Edits to a minibinder against a Capnocytophaga DNA alkylation repair enzyme

A tryptophan, flanked by a glutamate and a phenylalanine, marks one end of a mostly helical site on the target, a DNA alkylation repair enzyme from Capnocytophaga. The binder is a helical miniprotein of 82 residues. Every structure and outcome here is predicted by a model, and no binding has been measured.

Target sequence, possibly one domain of the enzyme: MNIFLENEFTEIEKEFGFHKEIDWLSKIVYIDKKLEQYKKNVKVNIRAIYILHNILVEEEYPFEEQNKMSYFLQKWFLESNNRFQNDAVYLFFIGKILYISEWFFGIKDNTLAFKFQERAFEIEPKNILYEWGYALAKNERERVYILSKAILFKNKKILDWLKQYGFA

Starting binder: MSPKERARERMKEASEEFNRIMIRIAKDITKELKEKGYPLAEVYRKLEPVFKRSLENGVISQKDYEEFLELLYLLENPEELN

The predicted pose of the binder on its target:
């Protein structure tokens, strides 16, 4: 059985980029009320924060609603961080969101984003994606290149494309 | 600068860096296959009509076709991969 809130997330994501007047704030208020049931579900909390971050950055809304939605973003982050501060997948994904959107979170620089990338790597040092994220945060250009190539070869889209047309 | 403008600039910077990495990877793959004698540019050039037909038939998107053309250009012009 699907988690009800994840179905709502999927419907919201389908509306991204449609250039119609959508009442984003009402959707966020609804999600906020429902998050109480999923406080211990790390994937739901990451996805909620991602959706609100994307709305704030990419979608159109009345300017006066920006601060209200930013309040929910900060609330969801503070509450989830208390619970998931040692969860590597949380640290990695939220660290990436923080790097893009730190001003919506009320954060003045990207130091916290980089610490999240470091901590994700320290928790799971065998995870090539977290190693990549940490190398990127440290601006280690050659290491980022090597890891990007390795991640890309694990991504079957490029290999399948080459095989489909007879090159591998 | 607003929070929205700042976030969009950060997204643009990340996209540009990713593109530079992908171009470098394409150049290195092309060089390795050329050193092994595999004529990738010639084969990809011969596949272009197949990709174009696939676009016309709706099998691939316009974006998919443009990505193929970009890769073909890089394979034919390896100096651009600096």
């Amino acid at each position: 059985m699907n988690i009800f809130l994840e179905n709502e997330f999927t419907e919201i994501e389908k509306e991204f980029g449609f250039h119609k007047e959508i009442d984003w704030l009402s959707k966020i208020v609804y999600i906020d009320k429902k998050l109480e049931q999923y406080k211990k579900n790390v994937k739901v909390n990451i996805r909620a924060i991602y959706i609100l971050h994307n709305i704030l950055v990419e979608e159109e809304y009345p300017f006066e609603e920006q601060n209200k939605m930013s309040y929910f973003l900060q609330k969801w982050f503070l509450e989830s961080n208390n619970r998931f501060q040692n969860d590597a997948v949380y640290l990695f994904f939220i660290g990436k969101i923080l790097y893009i959107s730190e001003w919506f979170f009320g954060i003045k620089d990207n130091t916290l984003a980089f610490k999240f990338q470091e901590r994700a790597f320290e928790i799971e040092p065998k995870n090539i994606l977290y190693e990549w994220g940490y190398a990127l945060a440290k601006n280690e250009r050659e290491r980022v290149y090597i890891l990007s190539k390795a991640i890309l070869f694990k991504n079957k889209k490029i290999l399948d494309w080459l095989k489909q047309y007879g090159f591998a | 600068m607003s929070p929205k403008e700042r976030a969009r600039e950060r997204m643009k910077e990340a996209s540009e860096e990713f593109n530079r990495i992908m171009i470098r990877i394409a150049k290195d793959i092309t060089k390795e296959l050329k050193e092994k004698g595999y004529p990738l540019a010639e084969v990809y050039r011969k596949l272009e009509p197949v990709f174009k037909r696939s676009l016309e038939n709706g099998v691939i998107s316009q974006k998919d076709y443009e990505e193929f053309l970009e890769l073909l250009y890089l394979l034919e012009n390896p100096e651009e991969l600096n």

In the starting design, which is the first running best, binder helix 1 stretches from target W103 and V57 to target Y145 and F153. Each design is made from the running best and compared with it, and all edits are to the binder.

Design 1. P3D + V50W. P3, at the start of helix 1, rests against target W103 and F104, while V50 in helix 2 has no lasting target contact. By the model, this design is less likely to bind, and it is dropped. It has no reliable placement from which to read contacts. Charge beside the aromatic rings or added bulk in helix 2 could be responsible.

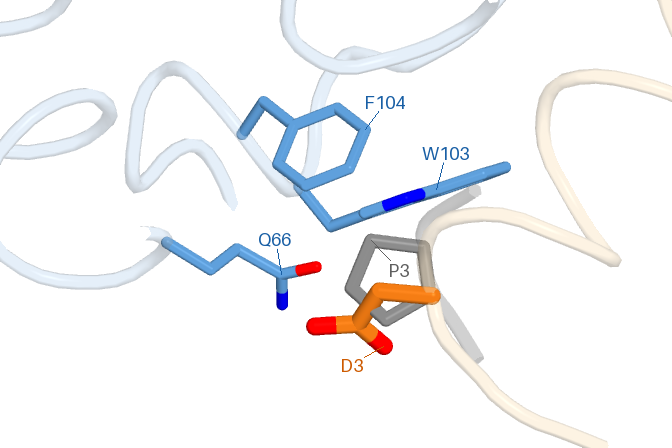
P3D near target Q66, W103 and F104, with the old side chain in gray, the new one in orange and target residues in blue. Here and below, any dashes link polar atoms that lie close in one sampled model; a bond that most other predictions lack is treated as absent in the text.

Design 2. P3R + L40F + L47Y. The proline that lies on target W103 and F104 becomes arginine, and two helix 2 leucines with no regular target contact become aromatic. The model rates this design less likely to bind, so the start is kept. Its position on the target is uncertain. The larger rings might disturb the binder's own packing, but their effect cannot be separated from the arginine's.

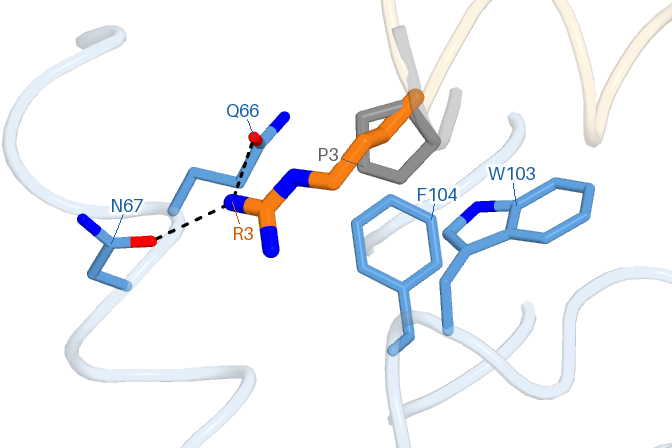
P3R with target Q66, N67, W103 and F104.

Design 3. R6M + A7M + R24F. All three sit in helix 1. R6 forms a salt bridge with target E102 and leans on W103, A7 fits against target V57 and I100, and R24 pairs with target E142 while touching Y145. The result is far less likely to bind, by the model, and is discarded. No dependable complex emerges. Neither replacement for arginine can form a salt bridge, and methionine may be too long for the space that alanine occupies.

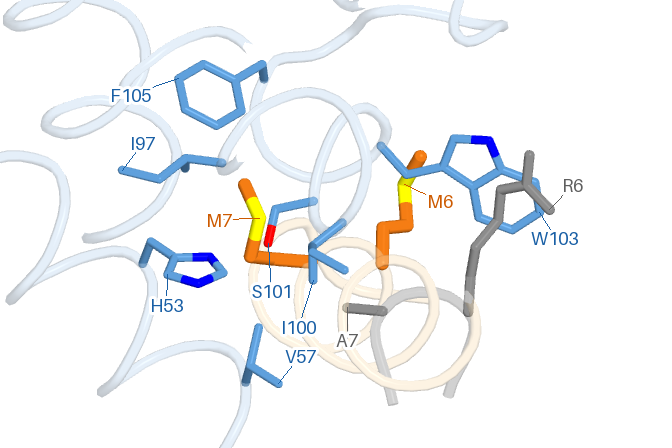
A7M and R6M, laid onto the earlier design's pose, among target residues including V57, I100 and W103.

Design 4. P3F. Only the proline against target W103 and F104 changes. The model finds the design less likely to bind and cannot place it with confidence, so the start remains the running best. A ring might be expected to suit aromatic neighbors, but on this background phenylalanine alone is unfavorable, and there are no contacts to show why.

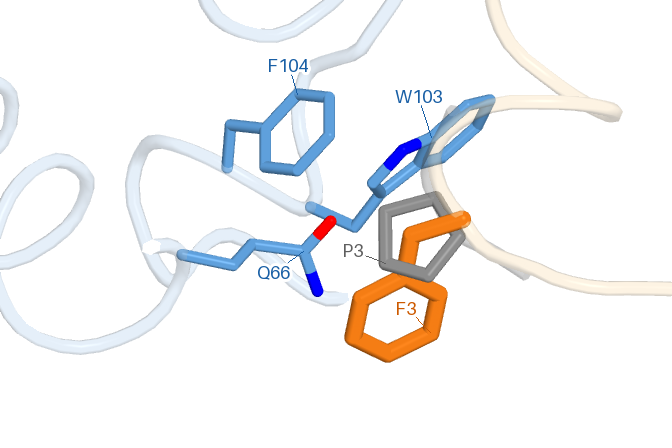
P3F beside target Q66, W103 and F104.

Design 5. E13Y + I25V. In helix 1, E13 makes no consistent target contact, whereas I25 nestles among target Y145, S148, K149 and L152. This pair is less likely to bind, by the model, and is set aside. The binding geometry is unresolved. Valine is a carbon shorter than isoleucine and may fill the patch less well, although the tyrosine could also contribute.

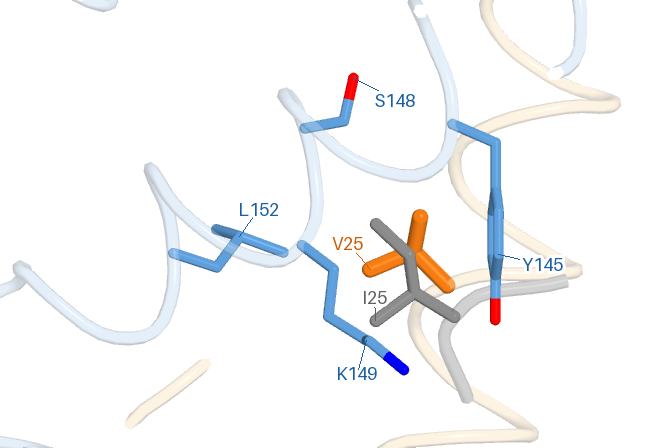
I25V with target Y145, S148, K149 and L152.

Design 6. A7S + I25A + V43K. A7 touches target V57 and I100, I25 covers the patch around target Y145 and L152, and V43 in helix 2 meets target F167. Binding is less likely by the model, and none of the edits is kept. There is no trustworthy pose. Each edit shrinks a nonpolar contact or makes it polar, so any of them could plausibly weaken the packing.

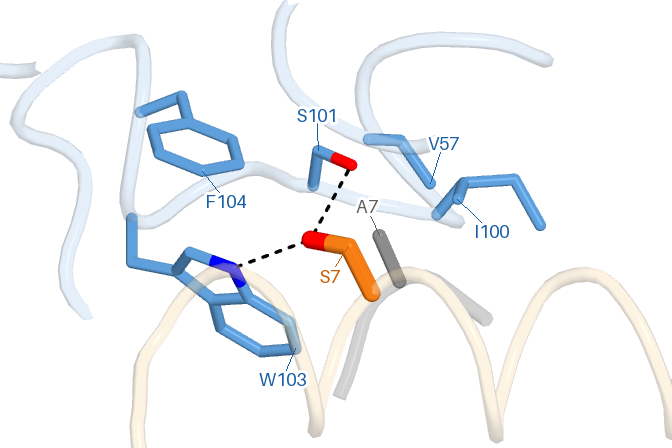
A7S among target V57, I100, S101, W103 and F104.

Design 7. R10K + I29N. Both lie in helix 1. R10 hydrogen-bonds to the backbone of target Y99, lies against Y99 and I100, and forms a salt bridge with E102; I29 touches target F153. By the model, this design is more likely to bind, and it becomes the running best. K10 keeps the arginine's contacts and adds a hydrogen bond to target N110, while N29 hydrogen-bonds to target K149. The binder shifts, so that its F18 meets target F167 in place of its Y38 and V43. The new polar contacts may favor this placement, but neither edit is tested alone.

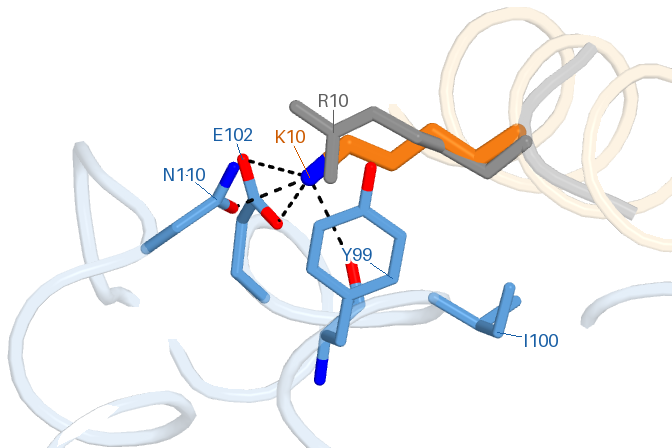
R10K with target Y99, I100, E102 and N110.

Design 8. S15N. S15, midway along helix 1, only grazes target F167. The design is about as likely to bind as the running best, by the model, and the serine stays. N15 brushes target Y165 and F167, probably too lightly for the exchange of small polar residues to matter.

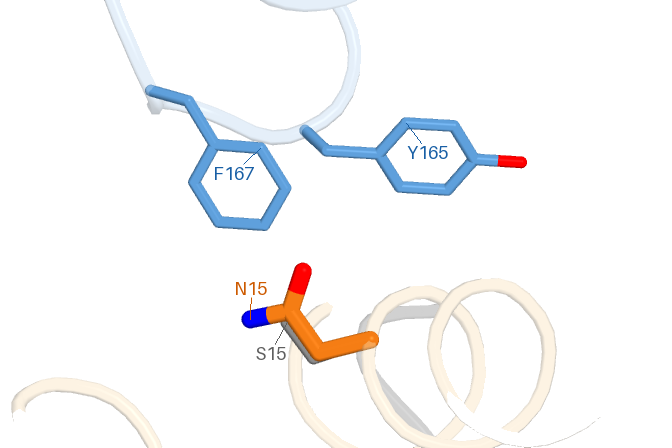
S15N near target Y165 and F167.

Design 9. K10R + I25V. K10 engages target Y99, I100, E102 and N110, and I25 sits against target Y145, S148, K149 and L152. The model makes this design less likely to bind, leaving design 7 in place. R10 keeps the lysine's partners except N110, and V25 no longer reaches S148. Elsewhere, binder E32 touches target F153 and binder R24 loses its salt bridge to target E142. Both designs with I25V fare worse, which suggests a cost to shortening this side chain, though neither isolates it.

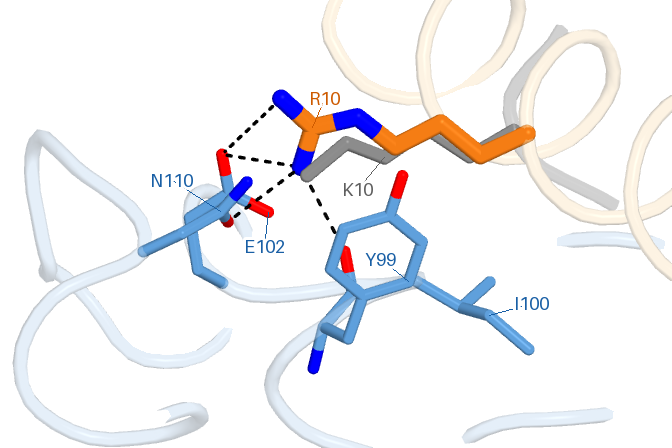
K10R beside target Y99, I100, E102 and N110.

Design 10. P3F + K10R + L75A. P3 rests on target W103 and F104, K10 contacts target Y99, I100, E102 and N110, and L75 in helix 3 has no stable target contact. This combination is more likely to bind, by the model, and is the new running best. F3 lies on both target rings and adds a hydrogen bond from its backbone to W103, which proline, lacking an amide hydrogen, cannot donate. R10 retains the Y99 backbone bond and the E102 salt bridge, gives up N110 and packs against I100 and W103. A75 stays off the interface.

Binder R8 now bonds to the backbone of target E58, and binder Y38 and V43 engage target F153. In exchange, the binder loses the contacts of M1 with target W103, R6 with E102 and A7 with I100. Since P3F alone is unfavorable in design 4, any benefit from it seems to depend on the other changes present, and no single edit can be credited.

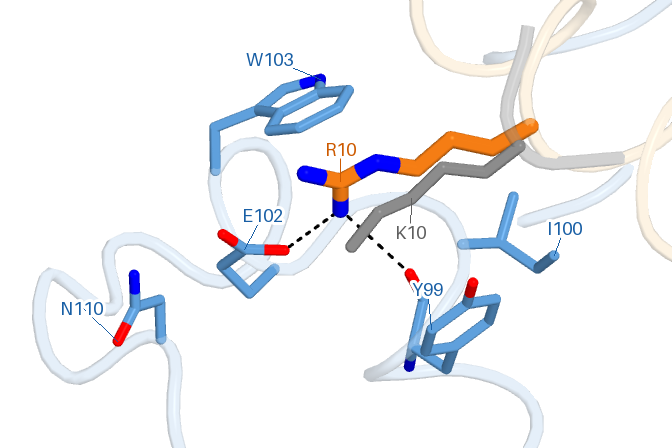
K10R with target Y99, I100, E102, W103 and N110.

Design 11. N77H. N77 lies in a loop near the binder's C-terminus and has no persistent contact with the target. By the model the design is less likely to bind, so N77 is retained. H77 makes no steady contact either, yet binder Y38 loses its packing and backbone hydrogen bond with target F153. The effect appears indirect, and the contacts do not reveal its route.

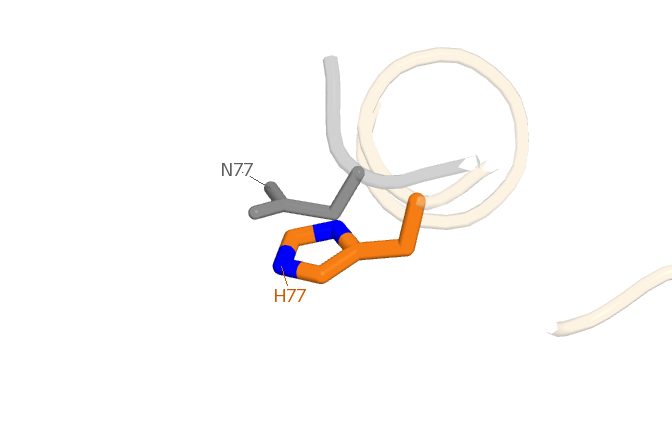
N77H, with no target residue close enough to be drawn.

Design 12. I21L. I21 in helix 1 only skims target V144 and S148. The model judges the design more likely to bind, and it takes over as the running best. L21 packs against target Y145 and S148. Leucine branches one carbon farther from the backbone than isoleucine, which probably lets the same volume fit this surface better, and it also favors helices. Binder K4 gains contact with target Y61, and binder K46 with target L159. The salt bridge from binder R24 to target E142 disappears, so it seems dispensable here.

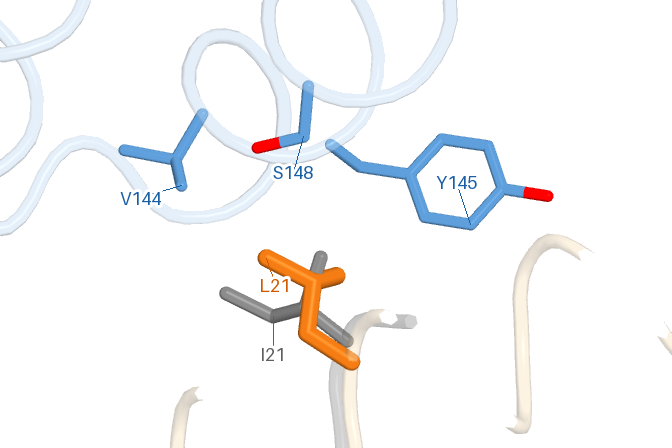
I21L with target V144, Y145 and S148.

Design 13. F3E. F3 lies against target W103 and F104 and hydrogen-bonds to W103 through its backbone. The likelihood of binding is essentially unchanged, by the model, and design 12 stands. E3 keeps the hydrogen bond and the packing with W103 but loses F104, while binder F18 picks up target F167. The ring is apparently unnecessary on this background, perhaps because the backbone supplies the useful interaction.

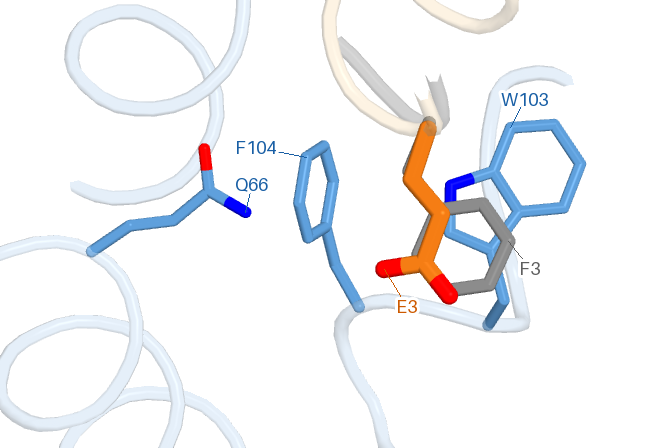
F3E beside target Q66, W103 and F104.

Design 14. Y38V + V43Y. Y38, in the loop before helix 2, packs against target F153 and hydrogen-bonds to its backbone; V43 touches target L152 and F153. The swap leaves the design far less likely to bind, by the model, and it is not carried forward. V38 only just reaches target L152, and Y43 lies on target L159 instead. Binder L40 and Y44 also lose F153, binder M22 moves from target W161 to L152, and binder R8 gains a salt bridge with target E60. The likely cause is the breakup of the cluster around F153: valine lacks tyrosine's reach and hydroxyl, and tyrosine may be too large at position 43.

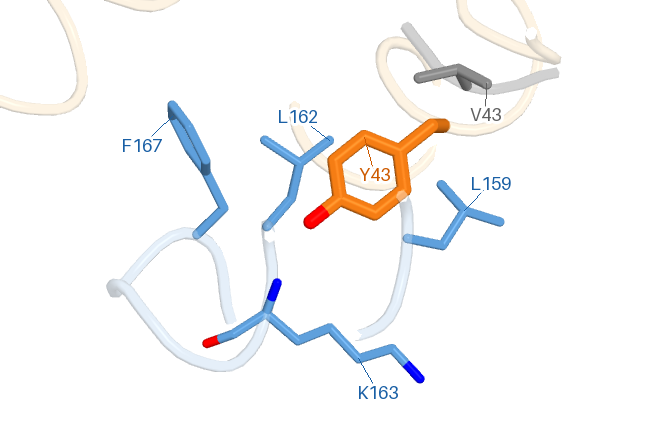
V43Y, with the old binder laid onto the new pose, near target L159, L162, K163 and F167.

Design 15. F3R + I25A + N29L. F3 contacts target W103 and F104, I25 packs among target Y145, S148, K149 and F153, and N29 hydrogen-bonds to target Y145 and K149. By the model, this design is far less likely to bind, and the running best is unchanged. No convincing pose is found. Alanine probably leaves a gap and leucine cannot make asparagine's side-chain hydrogen bonds, although the arginine may share the blame.

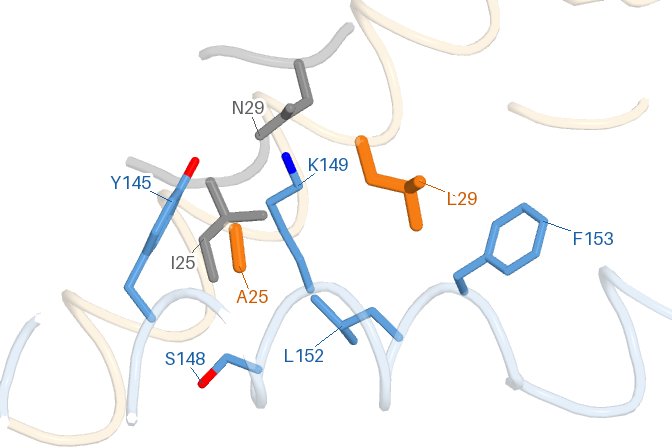
I25A and N29L with target Y145, S148, K149, L152 and F153.

Design 12 is the best overall. It has a confidently predicted interface and, by the model, is far more likely to bind than the start. It carries P3F + I21L + I29N + L75A, with position 10 restored to arginine.

Final binder: MSFKERARERMKEASEEFNRLMIRIAKDNTKELKEKGYPLAEVYRKLEPVFKRSLENGVISQKDYEEFLELLYLAENPEELN

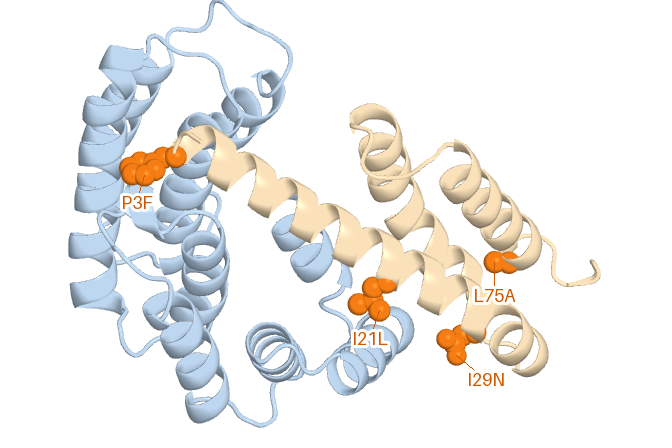
The whole final complex, with the target in pale blue, the binder in pale orange and side chains that differ from the start as orange spheres.

The predictions favor a long helix that holds both ends of this site. At the target W103 end, binder position 3 offers a backbone hydrogen bond, with phenylalanine or glutamate serving about equally. Position 10 carries a long, positive side chain that reaches target E102 and the Y99 backbone. A small A7 and a nonpolar M11 cover target V57, while R8 pairs with target E58.

At the other end, the predictions favor leucine over isoleucine at binder position 21, against target Y145 and S148. The best design also keeps a full-sized isoleucine at 25 and an asparagine at 29 that hydrogen-bonds to target Y145 and K149. Binder Y38 and a compact V43, supported by L33, L40 and Y44, gather around target F153. Binder F18 and M22 cover target W161, though neither is varied.

The changes to avoid, on evidence from combined edits, are shortening position 25, exchanging the large and small residues at 38 and 43, and replacing R6, A7 and R24 together with bulky nonpolar residues. Even a position off the interface, such as 77, can lower the predicted likelihood of binding.